# Tuning an antibody interface against azurin

The starting design is an antibody Fv that rests on a largely hydrophobic patch of azurin, a small copper-binding electron carrier.

Azurin: ACDVSIEGNDSMQFNTKSIVVDKTCKEFTINLKHTGKLPKAAMGHNVVVSKKSDESAVATDGMKAGLNNDYVKAGDERVIAHTSVIGGGETDSVTFDVSKLKEGEDYAFFCSFPGHWSIMKGTIELGS

Starting design: VH: QVQLVQSGAEVKKPGASVKVSCKASGYTSDVLYMHWVRQAPGQGLEWMGYILINYGHTKYNEKFKGKATMTSDTSASTAYMELSSLRSDDTAVYYCARQVLIGGRTSDYWGQGTTVTVSS VL: DIVMTQSPSTLSASVGDRVTITCKASQSVLFLLAWYQQKPGKAPKLLISDADRLESGVPSRFSGSGSGTEFTLTISSLQPDDFATYFCQQYNLYPWTFGQGTKLEIK

Predicted structure:
Amino acid sequence: ACDVSIEGNDSMQFNTKSIVVDKTCKEFTINLKHTGKLPKAAMGHNVVVSKKSDESAVATDGMKAGLNNDYVKAGDERVIAHTSVIGGGETDSVTFDVSKLKEGEDYAFFCSFPGHWSIMKGTIELGS
Amino acid sequence: QVQLVQSGAEVKKPGASVKVSCKASGYTSDVLYMHWVRQAPGQGLEWMGYILINYGHTKYNEKFKGKATMTSDTSASTAYMELSSLRSDDTAVYYCARQVLIGGRTSDYWGQGTTVTVSS
Amino acid sequence: DIVMTQSPSTLSASVGDRVTITCKASQSVLFLLAWYQQKPGKAPKLLISDADRLESGVPSRFSGSGSGTEFTLTISSLQPDDFATYFCQQYNLYPWTFGQGTKLEIK
């Protein structure tokens, strides 16, 4: 399939640490569901995709960008895709062109909400 | 203006328990993180955990799980921390403090501290 | 747990001196570092948040710098009112942790 479903909860956890993108896909969709009850301002989650080497800088600039910008710096060219920040019971999706994932490069997904990214993260890679 | 007013000093014997309160006033957001921080005599500061007052959601420093229990009364905008099975090394000043990061910048919203003394 | 180590533990200085207090983290805390001042018998007072953002009402002689694992608090011209203990605190990861403190003695 050319999509994945990911859950984030009130304990600052994603339900997976690995996304494998079928390289026959033209586009790939990440579907995020917040399974908790806490509001967006307290325990918001998003999914941000970038090179693994850019993760820290994207997260840092995202924290400064604030909740109104979904904790992602506006126009951040290092971000391959991101969902909005959602609160408990909400869902959001993002679709991106699979050609943005290059072989030989390491990619990550993470939640950029302050205090989350070092725990709520994982790898995203092309499958065989 | 946000103010945090804590309950008064307590003197307890070993084995007893104590419940400290922290009343927040002047706050309008439904998202209010209240942190508890202790300071033993002559020592530095230790973060004990937080409670999200209007939701009852808590996070504890693992060191204090089983020792501290945090609760809240949403209608009174009041956080509570109960310390159980008190020992002499629980003697400290206990502060409540509002989280600065959510809701934008806020200046110095610490309670005045509650001294808990445990002596035989 | 992220260990925050301050140096020096005690610092003696004269009025008018420029003083620097350092704080090292055992792993990166990005810019998520605060400095507090505490006078005897009082609650800590927030001076600086986000490593370098001076809080409202704090005199401009206080400044902060650093990122990642090394941070400094600088008082450019020490005043008698600056006698206190200073703490750094990281809020990047739970549990939040504080440095052990630096006691600043005037004279």
């Amino acid at each position: 399939a050319c999509d994945v479903s990911i859950e984030g909860n009130d304990s600052m956890q994603f339900n997976t640490k690995s996304i494998v993108v079928d390289k026959t896909c033209k586009e790939f969709t990440i579907n995020l569901k917040h399974t908790g009850k806490l509001p967006k301002a307290a325990m918001g989650h998003n999914v941000v995709v970038s090179k693994k080497s850019d993760e820290s800088a994207v997260a840092t600039d995202g924290m400064k960008a604030g909740l109104n910008n979904d904790y992602v710096k506006a126009g951040d060219e290092r971000v391959i895709a991101h969902t909005s920040v959602i609160g408990g019971g909400e869902t959001d999706s993002v679709t991106f062109d699979v050609s943005k994932l290059k072989e030989g490069e390491d990619y990550a997904f993470f939640c950029s909400f302050p205090g989350h990214w070092s725990i709520m993260k994982g790898t995203i890679e092309l499958g065989s | 203006q946000v103010q945090l007013v804590q309950s008064g000093a307590e003197v307890k014997k070993p084995g007893a328990s104590v419940k400290v309160s922290c009343k927040a006033s002047g706050y309008t957001s439904d998202v209010l993180y209240m942190h508890w921080v202790r300071q033993a005599p002559g020592q530095g500061l230790e973060w004990m955990g937080y409670i999200l007052i209007n939701y009852g959601h808590t996070k504890y420093n693992e060191k204090f799980k089983g020792k501290a229990t945090m609760t809240s009364d949403t209608s009174a905008s009041t956080a509570y921390m109960e310390l159980s099975s008190l020992r002499s090394d629980d003697t400290a000043v206990y502060y409540c403090a509002r989280q600065v990061l959510i809701g934008g910048r806020t200046s110095d919203y610490w309670g005045q501290g509650t001294t808990v003394t445990v002596s035989s | 747990d992220i260990v925050m180590t301050q140096s020096p533990s005690t610092l003696s200085a004269s009025v008018g001196d420029r003083v620097t207090i350092t704080c090292k983290a055992s792993q990166s805390v990005l810019f998520l570092l605060a400095w507090y001042q505490q006078k005897p018998g009082k609650a800590p007072k927030l001076l600086i948040s986000d490593a370098d953002r001076l809080e409202s009402g704090v005199p401009s002689r206080f400044s902060g710098s650093g990122s990642g694992t090394e941070f400094t608090l600088t008082i450019s011209s020490l005043q008698p009112d600056d006698f206190a203990t200073y703490f750094c605190q990281q809020y990047n990861l739970y549990p939040w942790t504080f440095g052990q403190g630096t006691k600043l003695e005037i004279k």

Numbering is sequential along each chain. On the heavy chain, L52, Y55 and H57 gather around azurin L38, and K59 meets azurin M12. Heavy V31 and Y33 lie against azurin A42, whose backbone also forms a hydrogen bond with the tyrosine. Light F31 covers azurin's helical T60, M63 and K64, with light L32 sharing the methionine. Light L30, L93 and Y94 meet azurin W117, I119 and M12, respectively.

All structures and outcomes here are computed from predicted interfaces, not measured. Each variant is compared with the baseline, the best design so far.

## 1. Heavy L101P

Heavy L101P, in CDR-H3, improves predicted affinity. The leucine has no lasting contact with the target, and proline only grazes azurin A41, while heavy L52 gains contact with azurin A42. Proline restricts the backbone, so it may help by shaping the loop. This variant becomes the baseline.

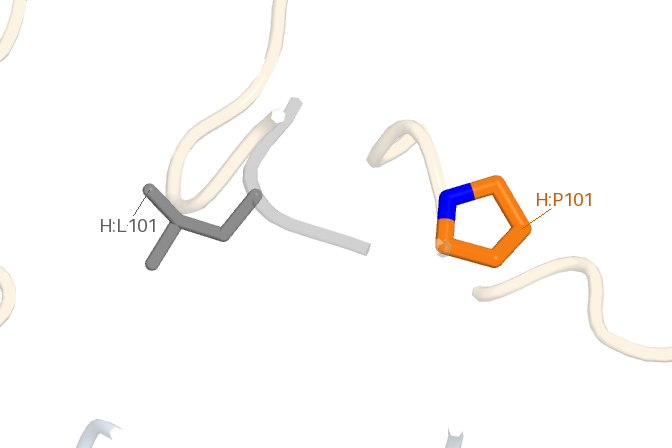
Heavy L101P, with the old side chain in gray and the new in orange; azurin residues, blue in close-ups, are too distant to appear. Only one of the repeated predictions is pictured each time, with dashes for its possible hydrogen bonds; a bond that most other predictions lack is treated as absent in the text.

## 2. Heavy R105E

With heavy R105E in CDR-H3, predicted binding falls sharply. Arginine lies against azurin P114, but the glutamate variant cannot be placed with confidence. Shortening the side chain or reversing its charge could be responsible. The baseline keeps arginine.

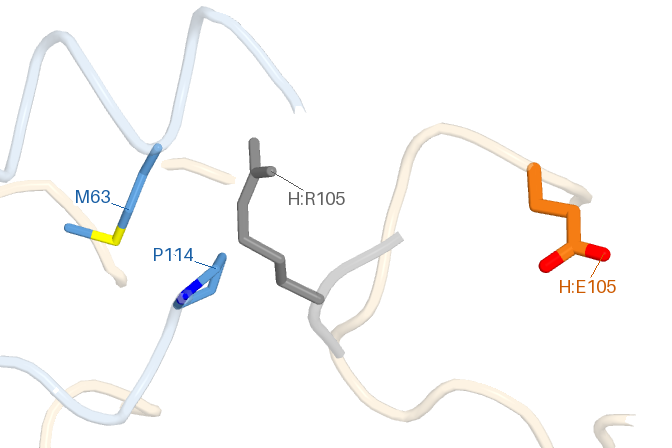
Heavy R105E laid onto the earlier pose, with azurin M63 and P114.

## 3. Heavy R105F

Carrying heavy R105F, the antibody is expected to attach far less firmly. Arginine's contact with azurin P114 gives way to a faint touch on azurin S118, and the pose shifts. A rigid ring seems a poor replacement for the flexible, charged side chain, so arginine stays.

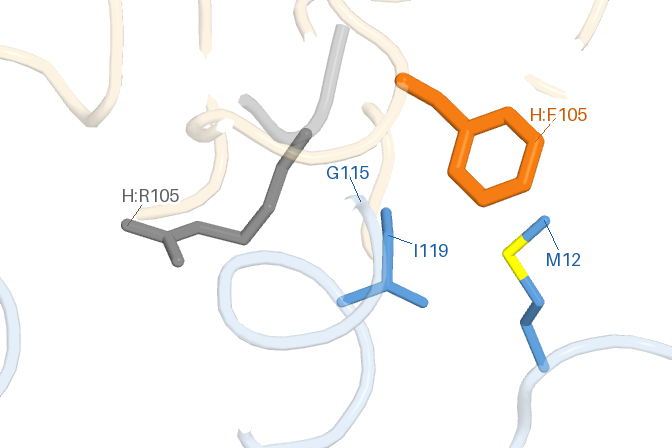
Heavy R105F in the new pose, with azurin M12, G115 and I119.

## 4. Heavy Y33M

For heavy Y33M, in CDR-H1, the prediction is much weaker binding. Methionine keeps neither tyrosine's packing nor its hydrogen bond at azurin A42, and heavy R105 loses azurin P114. A flexible chain may fill this space less well than a flat ring. The variant is set aside.

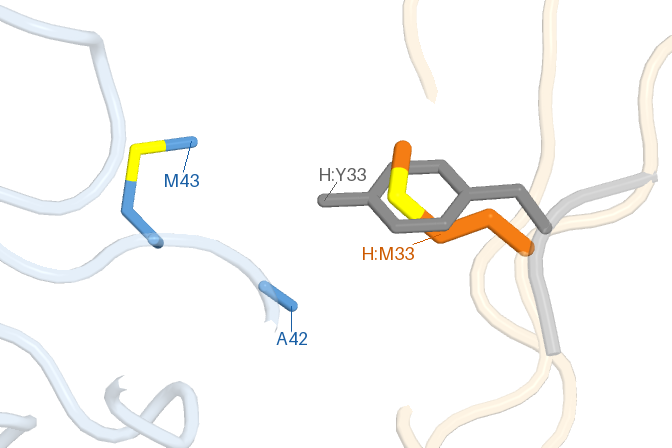
Heavy Y33M, with azurin A42 and M43.

## 5. Light F31I

Light F31I, in CDR-L1, greatly improves predicted affinity. Isoleucine retains azurin T60 and K64 but gives up M63. Light L30 gains azurin S56 and light N92 forms a hydrogen bond to azurin S118, although heavy L52 loses azurin A42. The smaller, branched side chain plausibly lets the light chain settle more snugly. It joins heavy P101 in the baseline.

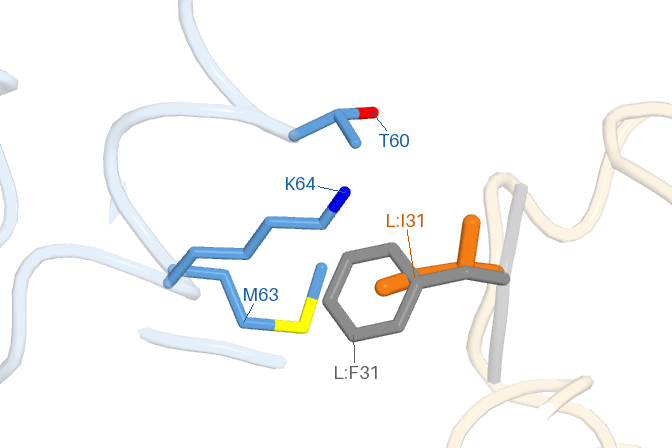
Light F31I, with azurin T60, M63 and K64.

## 6. Heavy G104T

With heavy G104T in CDR-H3, predicted binding stays about level. Neither residue holds a contact with azurin. The hydrogen bond from light N92 to azurin S118 disappears, suggesting that losing it need not cost much. The baseline keeps glycine.

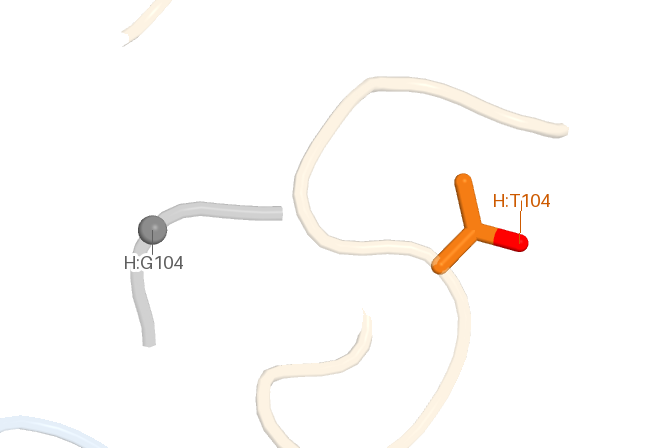
Heavy G104T, with no azurin residue near enough to draw.

## 7. Heavy G104H

Carrying heavy G104H, the antibody is predicted to hold azurin less firmly. Histidine, like glycine, makes no sustained contact, and light N92 loses its bond to azurin S118. Threonine loses the same bond without penalty, so the contacts do not explain the difference. Glycine stays.

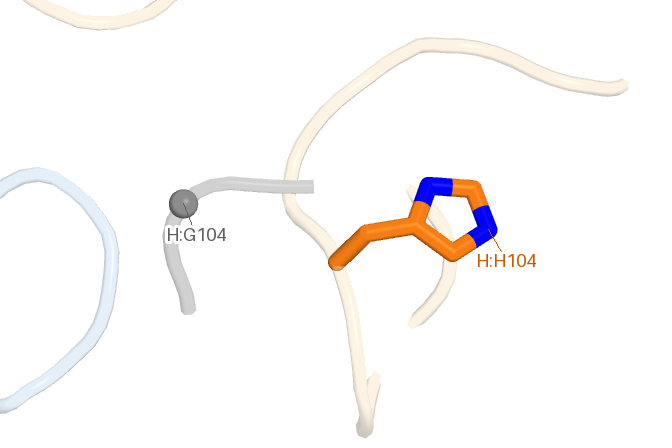
Heavy G104H, with no azurin residue in drawing range.

## 8. Heavy G103D

The computed consequence of heavy G103D, also in CDR-H3, is much weaker binding. Glycine has no regular partner, whereas aspartate skims azurin G66, L67, Y71 and P114. The bond between light N92 and azurin S118 is lost. Bringing an uncompensated charge near these mostly nonpolar residues may be costly. The baseline stands.

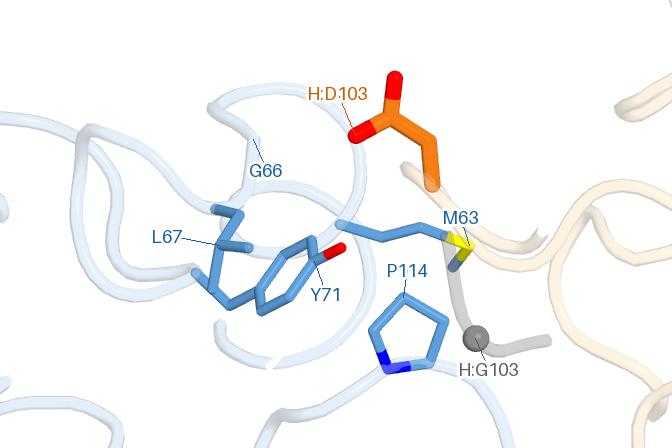
Heavy G103D, with azurin M63, G66, L67, Y71 and P114.

## 9. Heavy P101F

Heavy P101F greatly worsens predicted affinity. Both residues only brush azurin A41, so direct contact does not account for the drop. Proline outranks both leucine and phenylalanine here, which fits a role in loop shape, and it is retained.

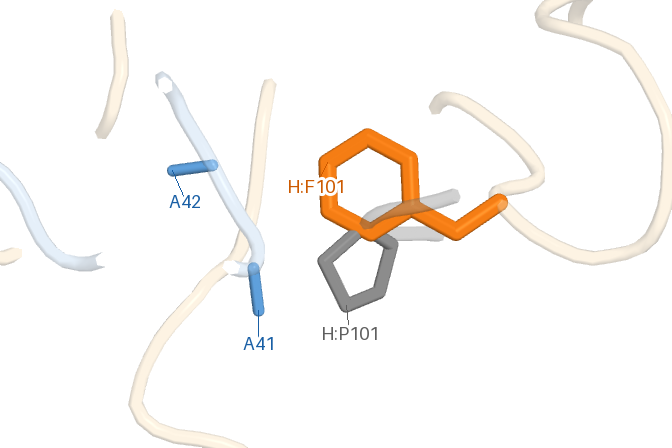
Heavy P101F, with azurin A41 and A42.

## 10. Light I31Y

With light I31Y in place, modelled binding falls steeply. Isoleucine rests on azurin T60 and K64, while the tyrosine variant has no reliable pose to interpret. Since phenylalanine also fares poorly, this part of the helix seems to suit a compact side chain better than an aromatic one. Isoleucine stays.

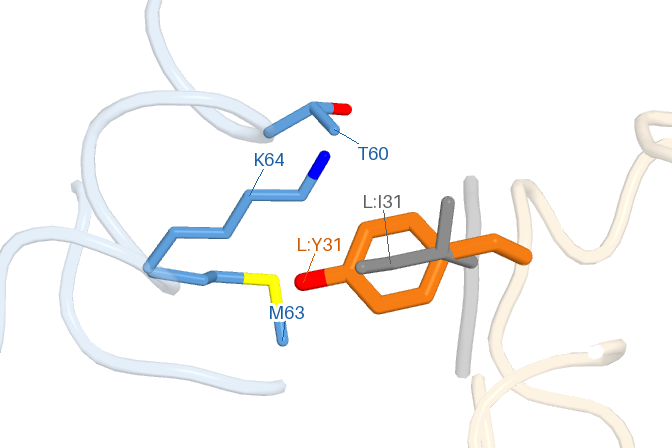
Light I31Y, with azurin T60, M63 and K64.

## 11. Light L93N

Carrying light L93N in CDR-L3, the antibody is expected to attach less firmly. Leucine's packing against azurin I119 becomes a marginal contact with azurin S118, and light N92 loses its hydrogen bond to that serine. Asparagine is similar in size but polar, probably a poor match for an isoleucine partner. The baseline keeps leucine.

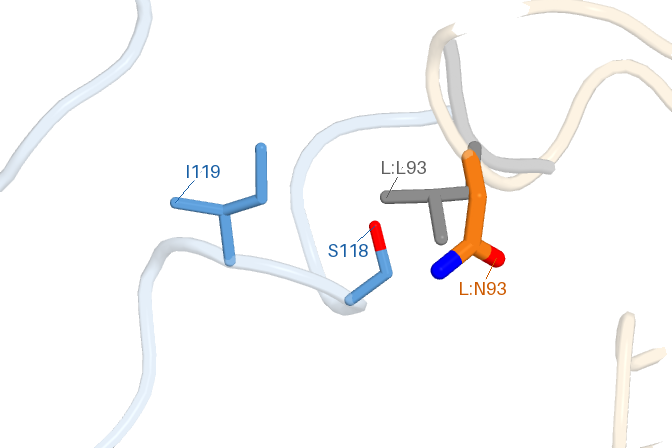
Light L93N, with azurin S118 and I119.

## 12. Heavy G103L

For heavy G103L, the prediction is weaker binding. Neither residue settles against the target, and light N92 again loses its bond to azurin S118. With both a charged and a hydrophobic replacement doing worse, the loop may depend on glycine's small size or backbone freedom. Glycine is kept.

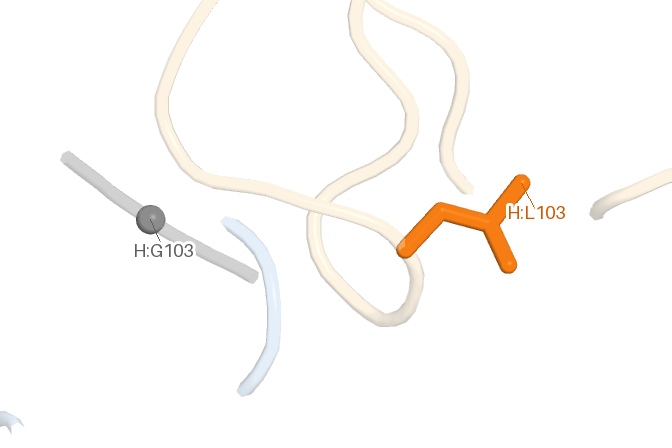
Heavy G103L, with no azurin residue close enough to show.

## 13. Heavy Y33F

Heavy Y33F improves predicted affinity. Removing the hydroxyl ends the hydrogen bond to the backbone of azurin A42, but the ring still lies against that residue. A hydroxyl must shed water to enter an interface, and its bond here may not repay that cost. Heavy F33 joins heavy P101 and light I31 in the baseline.

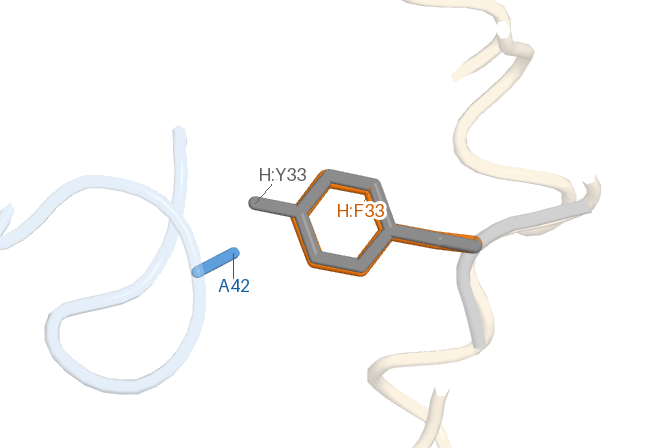
Heavy Y33F, with azurin A42.

## 14. Heavy F33G

With heavy F33G in place, predicted binding falls. Contact from this position to azurin A42 vanishes and heavy R105 loses azurin P114, although heavy V31 gains azurin A41. Methionine brings the same losses, suggesting that the ring both covers the target and helps position CDR-H3. Phenylalanine stays.

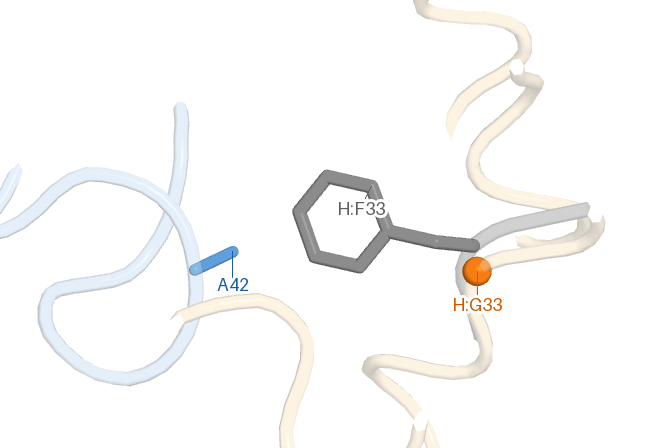
Heavy F33G, with azurin A42.

## 15. Light L30S

Carrying light L30S in CDR-L1, the antibody is predicted to attach far less firmly. Leucine nestles among azurin S56, M63 and W117, whereas serine forms a hydrogen bond to azurin T60. That bond apparently cannot replace the hydrophobic packing. The variant is set aside.

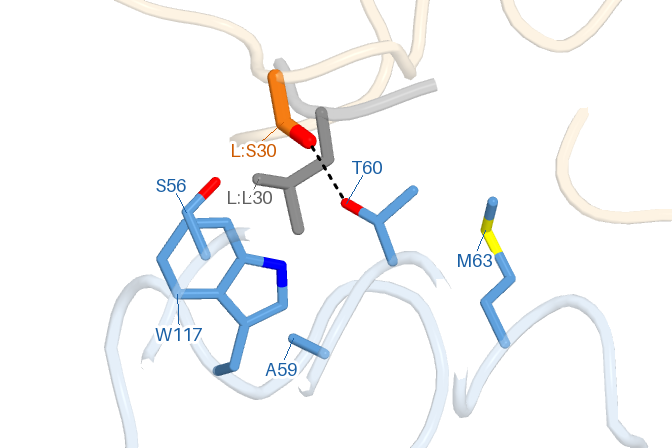
Light L30S, with azurin S56, A59, T60, M63 and W117.

## 16. Heavy R105Y

The computed consequence of heavy R105Y is much weaker binding. Tyrosine preserves arginine's contact with azurin P114 and adds a hydrogen bond to azurin Y71, so the contacts leave the drop unexplained. Glutamate, phenylalanine and tyrosine all lack arginine's positive charge and long, flexible reach, either of which may matter. Arginine remains.

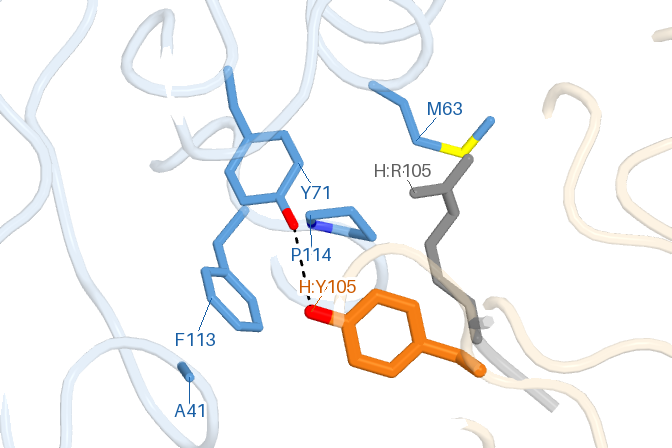
Heavy R105Y, with azurin A41, M63, Y71, F113 and P114.

## 17. Heavy L52A

Heavy L52A, in CDR-H2, worsens predicted affinity. Alanine scarcely reaches azurin L38, which leucine covers, and heavy R105 loses azurin P114. Backbone hydrogen bonds appear between heavy G103 and azurin A41 and between light N92 and azurin S118, but seemingly do not offset the lost packing. The baseline keeps leucine.

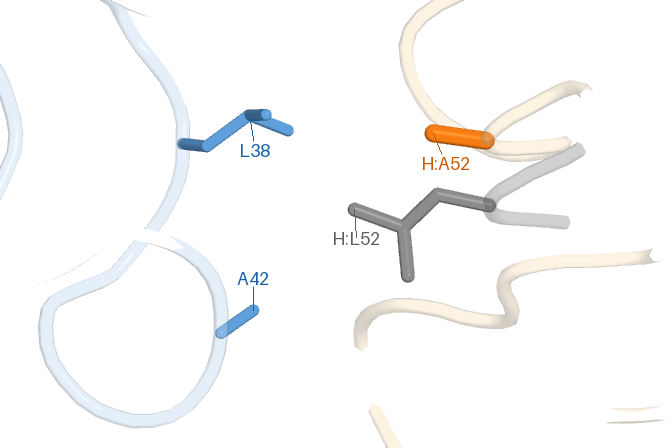
Heavy L52A, with azurin L38 and A42.

## The resulting design

The best design of the series combines heavy Y33F, heavy L101P and light F31I. It is predicted to bind far better than the start, with a confidently modelled interface.

Final design: VH: QVQLVQSGAEVKKPGASVKVSCKASGYTSDVLFMHWVRQAPGQGLEWMGYILINYGHTKYNEKFKGKATMTSDTSASTAYMELSSLRSDDTAVYYCARQVPIGGRTSDYWGQGTTVTVSS VL: DIVMTQSPSTLSASVGDRVTITCKASQSVLILLAWYQQKPGKAPKLLISDADRLESGVPSRFSGSGSGTEFTLTISSLQPDDFATYFCQQYNLYPWTFGQGTKLEIK

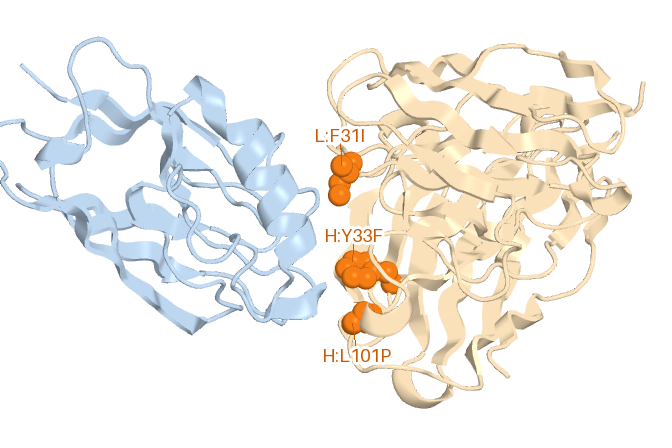
The final complex, with azurin in pale blue, the antibody in pale orange, and heavy F33, heavy P101 and light I31 as orange spheres.

## What azurin wants from a binder

The predictions favor well-fitted hydrophobic side chains. On the heavy chain, these are an aromatic ring at position 33, preferably phenylalanine, against azurin A42, and leucine at 52 against azurin L38. On the light chain, they are leucine at 30 among azurin S56, M63 and W117, isoleucine at 31 on azurin T60 and K64, and leucine at 93 on azurin I119. Heavy V31, Y55 and H57 and light L32, N92 and Y94 complete the modelled interface, though no variant tests them.

In heavy CDR-H3, the predictions favor arginine at 105 against azurin P114, along with proline at 101 and glycine at 103, which probably act through loop shape. Heavy position 104 accepts glycine or threonine more readily than histidine.

They argue against aromatics at light 31, replacing heavy R105, adding bulk or negative charge at heavy 103, and making the hydrophobic contact residues very small or polar. An added hydrogen bond is no guarantee of better predicted binding, especially when it comes at the expense of packing.